Designing a helical minibinder against a DUF5615 domain

The chemical problem at this site is to cover exposed hydrophobic groups while accommodating the threonines and charged side chains mixed in among them. The surface is formed by helices, a strand edge and a proline-containing loop, and it belongs to a DUF5615 domain-containing protein from Alphaproteobacteria. All structures and outcomes here are computed, and none has been checked by experiment.

The target sequence: MKFLIDANLPDQLTREFVDAGHECTHVETILPRYSPDTTIARIANETGAVVVSRDSDYAQFSRDGLLTAPLIWVRLGNLRRAALAAAIRSRLPAIINSIEAGERIIVIR

The 86-residue starting binder: NREERRREYMRETDKAIVEAAILKMRIILRGSATPAQRARYRELLRELRQALRDARDYLDPNDPEDRAFRQELRDFIRDFALLVAQ

Structure prediction before any mutation:
């Protein structure tokens, strides 16, 4: 499975997805820093990559049909990077199962 | 009309940026470019450079949004061109 991590999340999160056997790219490795969310959504749609973001705009894009790829919507509080990584790692099997079951928006609280 | 041509220019330029970003992502994940990917890379780089030159025909240099788009395009081209060095 492919994952695309938005700029509002640390690039260290790519490790958690790669360690679980998935492909993962942080948006800043392929796009300039201020690239529009719509550009990121189009990349996700064309590659089938699951978007991982804190931004509610992607949830709205999914509801509007602008984002057809799955979304992991991170709504965890202000965690330090290690705690955020651990929270993602522990939830990742359930997240994958939800995506495979056809859920489009997976909220992480 | 002028606004329609601006929107079409921006749409076509965004399409080229998306395709180039996807190609960059695939090359990075693979670790190197195939001959076909390298040929496509050169084509996209030429297309993006032409889009930057065309900006003066479609974008207003005094409009803050158009200046930002032009700067983003310039920055993207710079970073995309570095991929050739591999």
């Amino acid at each position: 499975m492919k994952f695309l991590i938005d700029a509002n999340l640390p690039d260290q999160l790519t490790r958690e997805f790669v360690d679980a056997g998935h492909e993962c790219t942080h948006v800043e490795t392929i796009l300039p820093r201020y690239s529009p969310d719509t550009t990121i959504a189009r990349i996700a749609n064309e590659t089938g990559a699951v978007v991982v973001s804190r931004d509610s705009d992607y949830a709205q894009f999914s509801r509007d049909g602008l984002l057809t790829a799955p979304l992991i919507w991170v709504r965890l509080g202000n965690l330090r990077r290690a705690a955020l990584a651990a929270a993602i790692r522990s939830r990742l099997p359930a997240i994958i199962n939800s995506i495979e079951a056809g859920e489009r928006i997976i909220v992480i609280r | 009309n002028r606004e329609e041509r601006r929107r079409e220019y921006m749409r076509e330029t965004d399409k080229a940026i998306v395709e180039a970003a996807i190609l960059k992502m695939r090359i990075i994940l693979r670790g190197s470019a195939t001959p076909a990917q390298r040929a496509r890379y050169r084509e996209l780089l030429r297309e993006l450079r032409q889009a930057l030159r065309d900006a003066r025909d479609y974008l207003d240099p005094n409009d803050p949004e158009d200046r930002a788009f032009r700067q983003e395009l310039r920055d993207f081209i710079r970073d995309f061109a570095l991929l050739v060095a591999q």

Binder helix 1 lies across target I30, L31 and I43, while helix 3 reaches target P32. Each design is compared with the parent, meaning the best design so far.

We begin with I17A/E72D. Binder I17, on helix 1, grazes target L31, and E72, on helix 3, grazes target P32 and Y34. The pair is computed to be strongly unfavorable, with no reliable placement on the target. Both side chains get shorter, but such light contacts hardly explain so large a loss.

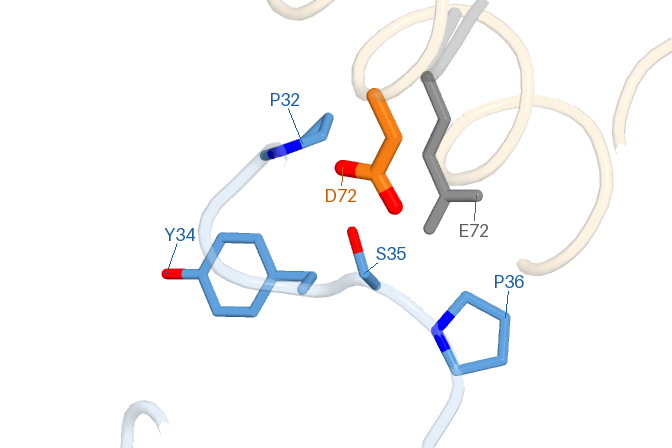
E72D near target P32, Y34, S35 and P36, with the old side chain gray, the new one orange and target residues blue. These views use one predicted model apiece and draw its polar contacts as dashes; only those that persist from model to model count as bonds in the text.

In I22Y/I28V, both on helix 1, the original I22 rests against target I43, E46 and T47, while I28 only brushes target T29 and I30. This design is a much poorer predicted binder and has no dependable pose. Tyrosine may be too large for a spot that fits isoleucine, though the valine could also contribute.

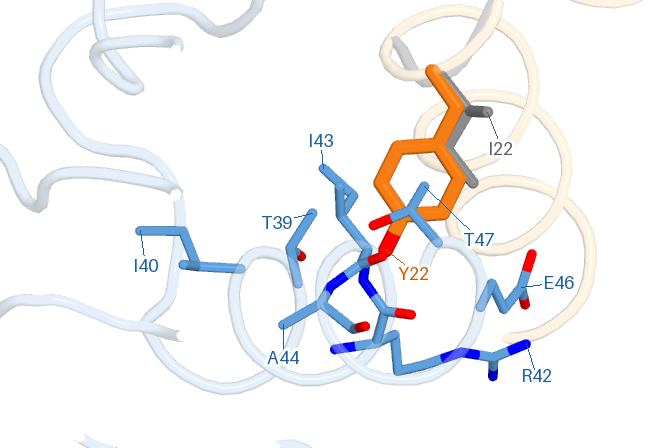
I22Y overlaid on the parent's pose, beside target R42, I43, E46 and T47.

M25N/L29T replaces two hydrophobic residues on helix 1: M25 lies on target T25, I30 and T47, and L29 against target E23. The result is predicted to bind more weakly, and its position is uncertain. Asparagine probably covers target I30 less well than methionine, but the two changes cannot be separated.

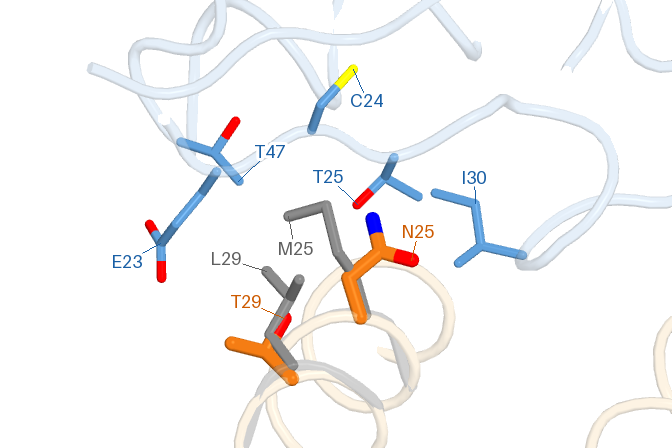
M25N/L29T overlaid on the parent's pose, with target E23, T25, I30 and T47.

L29I/F76L alters that same leucine by target E23, along with the helix 3 phenylalanine on target P32. The pair is predicted to be tolerated, about level with the parent, which stays. L76 still covers the proline, and I29 just reaches target E23 and T25. Binder A21 moves from target L31 to I43, while binder D79 and F80 pick up target P32 and L31, perhaps compensating for the smaller side chain.

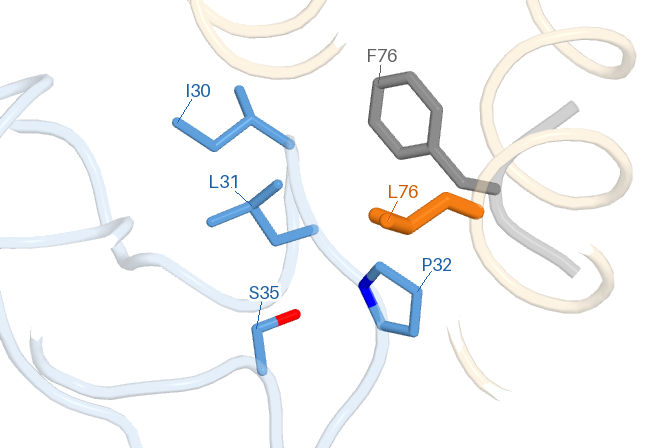
F76L beside target I30, L31, P32 and S35.

Next comes K24I/E72F. Binder K24, on helix 1, hydrogen-bonds to the backbone of target T29 and leans on target I30; E72 has only its glancing contact with the loop. By the score this design is far superior, and it becomes the parent. I24 gives up the hydrogen bond but keeps I30, and F72 spreads over target P32, S35 and P36. Elsewhere, binder D14 gains a hydrogen bond to target T39, A21 meets target I43 and D75 meets target P32, while M25 leaves target T47. Aromatic rings pack well against prolines, so F72 is an appealing explanation, although I24 may share the credit.

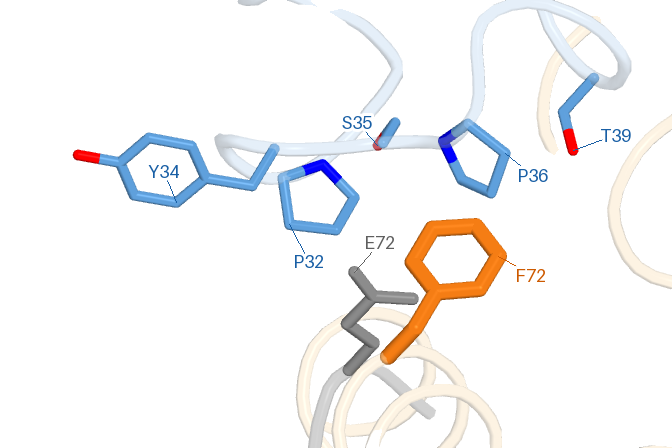
E72F with target P32, Y34, S35, P36 and T39.

On this parent, M25L/F76V changes the methionine over target T25 and I30 and the phenylalanine over target L31 and P32. Predicted binding is essentially unchanged, and the parent is kept. L25 retains both partners and V76 retains the proline, so smaller hydrophobic groups apparently suffice in this combination.

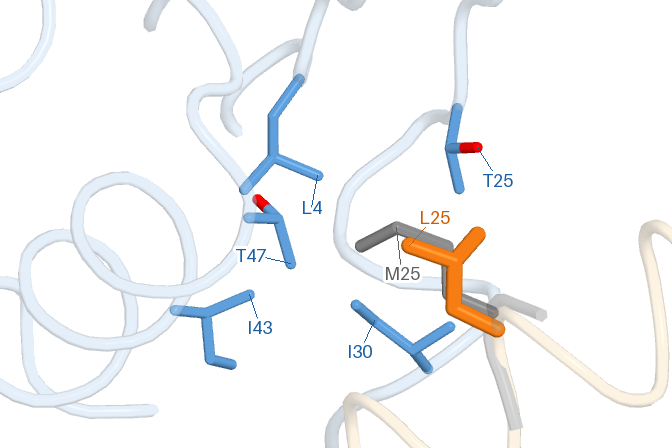
M25L among target L4, T25, I30, I43 and T47.

D14P/L29K acts at both ends of the helix 1 contact. D14 hydrogen-bonds to target T39 and forms a salt bridge with target R42, while L29 now only skims target E23 and T25. The changes are computed to be roughly neutral and are not kept. P14 merely brushes R42 and binder M25 loses target T25, but K29 makes a salt bridge with E23. One ion pair may be standing in for another.

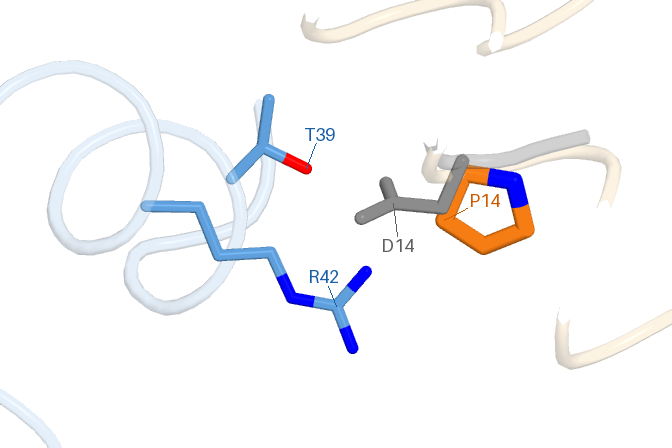
D14P next to target T39 and R42.

D14K/L29V revisits the aspartate paired with target R42 and the leucine near target E23. This combination is predicted to be severely damaging, and no convincing complex emerges. Lysine would bring a positive charge up to the arginine, and valine offers the glutamate no compensating salt bridge, which may explain the contrast with the previous design.

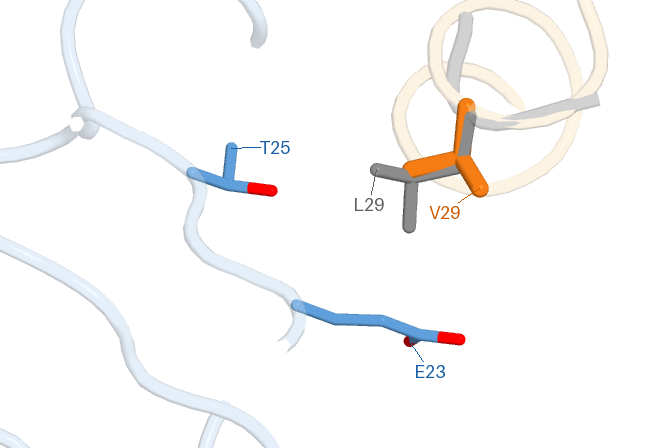
L29V overlaid on the parent's pose, near target E23 and T25.

With D14E/A21W, the residues replaced are that aspartate at target T39 and R42 and the helix 1 alanine facing target I30 and I43. The design is predicted to bind much more weakly, without a settled pose. Glutamate preserves the charge, so suspicion falls on tryptophan, which probably cannot fit where a methyl group already touches the target.

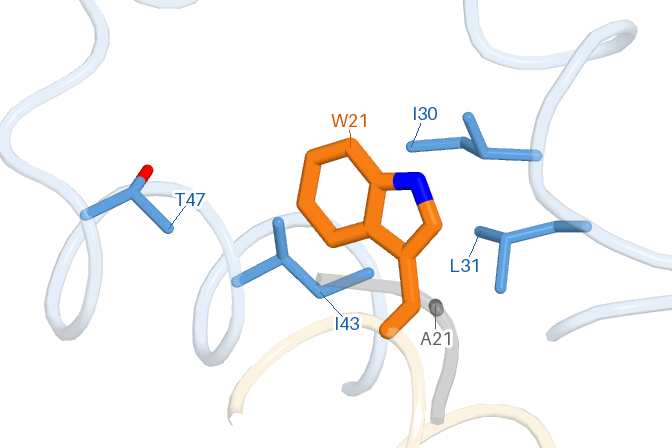
A21W with target I30, L31, I43 and T47.

M25L/F76L returns to the methionine on target T25 and I30 and the phenylalanine on target L31 and P32. It is far inferior by the score and cannot be placed reliably. Each change appeared earlier in a tolerated design, F76L on the starting binder, and the contacts do not explain why this pairing differs.

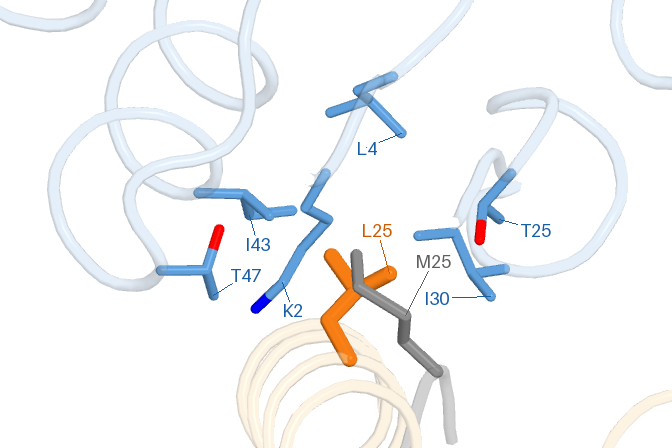
M25L surrounded by target K2, L4, T25, I30, I43 and T47.

D14H/I22L exchanges the acid at target T39 and R42 and the isoleucine that began against target I43, E46 and T47. The outcome is computed to be very unfavorable. The binder shifts: H14 has no salt bridge, instead touching target P32 and T39 and hydrogen-bonding to target S35, and L22 lacks T47. Binder I17 and M25 find additional partners, but binder V18, A21 and I24 lose target R42, I43 and I30, respectively. The new contacts seem not to repay the disturbed central packing.

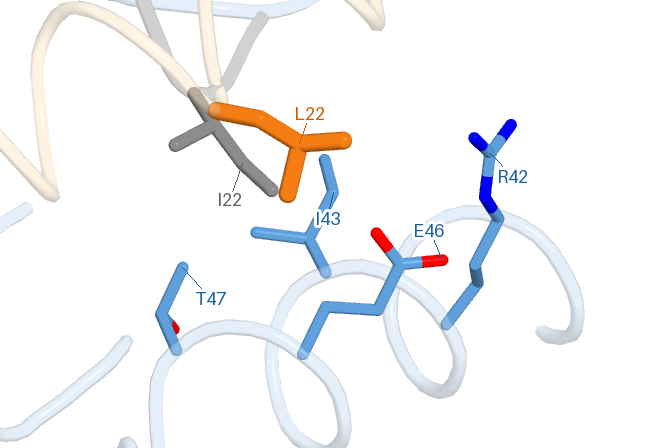
I22L beside target R42, I43, E46 and T47.

In V18I/F72L, the helix 1 valine starts on target R42 and I43, and the phenylalanine on target P32, S35 and P36. This is a far poorer predicted binder. I18 keeps only R42 and L72 only P32. Binder D14 loses its hydrogen bond, A21 loses target I43 and F76 loses target L31, while M25 and L29 gain packing on target T47 and E23. Leucine may cover too little of the loop, or the larger residue at 18 may push the helices apart.

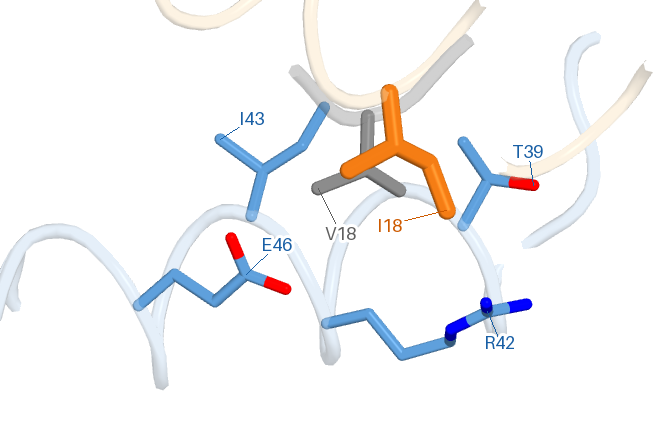
V18I with target T39, R42, I43 and E46.

M25I/I28L swaps hydrophobic residues on helix 1, where M25 covers target T25 and I30 and I28 is in faint contact with target T29. The pair is predicted to be highly damaging and yields no trustworthy pose. Branching next to the backbone may suit position 25 poorly, though a role for L28 cannot be excluded.

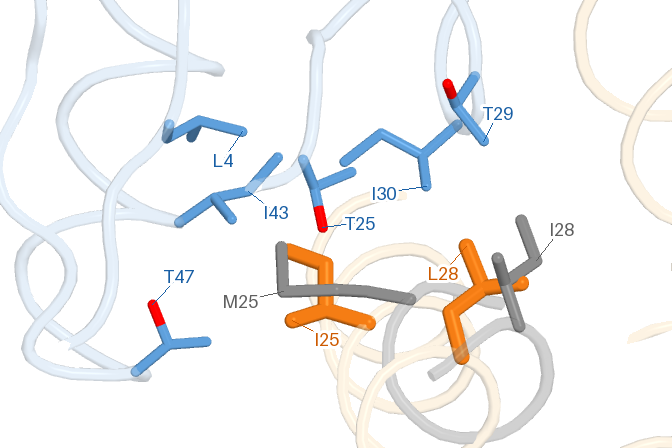
M25I/I28L near target T25, T29, I30, I43 and T47.

L29G/D75E removes the side chain skimming target E23 and T25 and lengthens the helix 3 aspartate on target P32. The design is about equal by the score, so the parent stands. G29 makes no consistent contact and E75 stays on the proline, suggesting that the leucine contributes little.

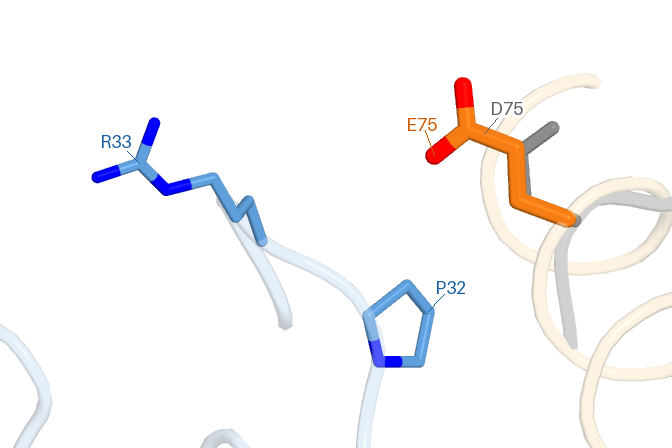
D75E beside target P32 and R33.

D14E/L29Q again changes the aspartate bonded to target T39 and R42 and the loosely engaged leucine near target E23. This design is predicted to bind more tightly and becomes the parent. E14 keeps the salt bridge, lies along R42, and hydrogen-bonds to target T38 and T39, including the T39 backbone. Q29 packs and hydrogen-bonds with E23, and binder F72 extends to target T39. Longer reach at 14 and a polar partner for E23 could both help. The result also strengthens the case that tryptophan was the trouble in D14E/A21W.

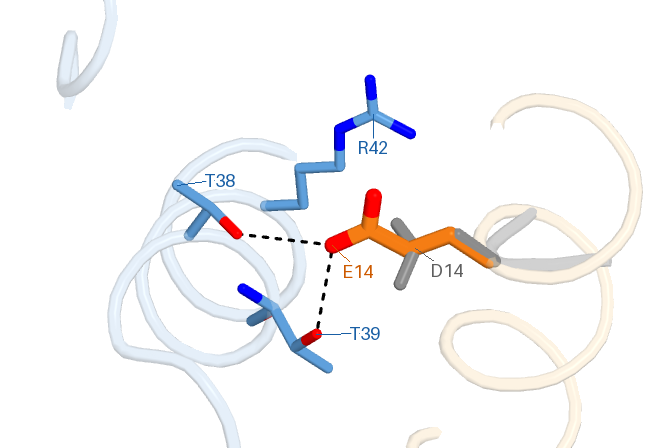
D14E with target T38, T39 and R42.

I22Y/I24W puts aromatics in place of the isoleucines against target E46 and T47 and against target I30. The changes are computed to be strongly unfavorable, leaving the pose undetermined. Crowding is plausible at either position; both designs carrying Y22 fare badly, though neither tests it alone.

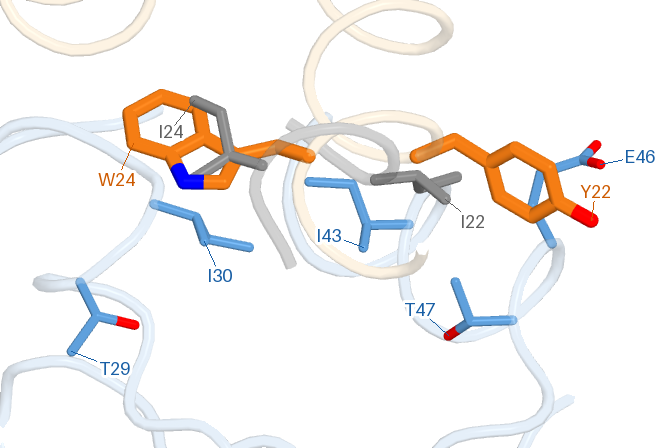
I22Y/I24W near target T29, I30, I43, E46 and T47.

The best design overall carries D14E/K24I/L29Q/E72F. It is a far better predicted binder than the start, with a confidently modelled interface.

Its sequence: NREERRREYMRETEKAIVEAAILIMRIIQRGSATPAQRARYRELLRELRQALRDARDYLDPNDPEDRAFRQFLRDFIRDFALLVAQ

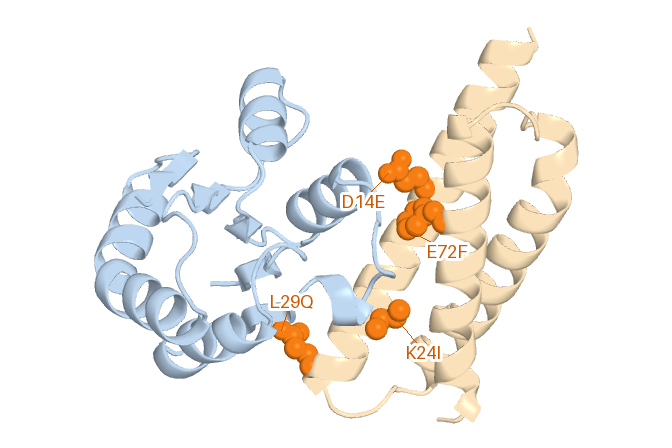
The final complex, with the target pale blue, the binder pale orange and side chains that differ from the start as orange spheres.

The predictions favor a compact hydrophobic face on binder helix 1, with V18, A21, I22, I24 and M25 spanning the surface around target I30 and I43. At its ends they favor polar partners: glutamate at binder 14 for target T38, T39 and R42, and glutamine at the more permissive 29 for target E23. On helix 3 they favor phenylalanine at 72 across target P32 and P36, supported by D75 and a hydrophobic residue at 76, with phenylalanine the safest choice. They argue against large aromatics at binder 21, 22 or 24, lysine facing target R42, shorter side chains at 72, and asparagine or isoleucine at 25. Since every change came in a pair, these preferences are inferences, and even conservative changes need checking in combination.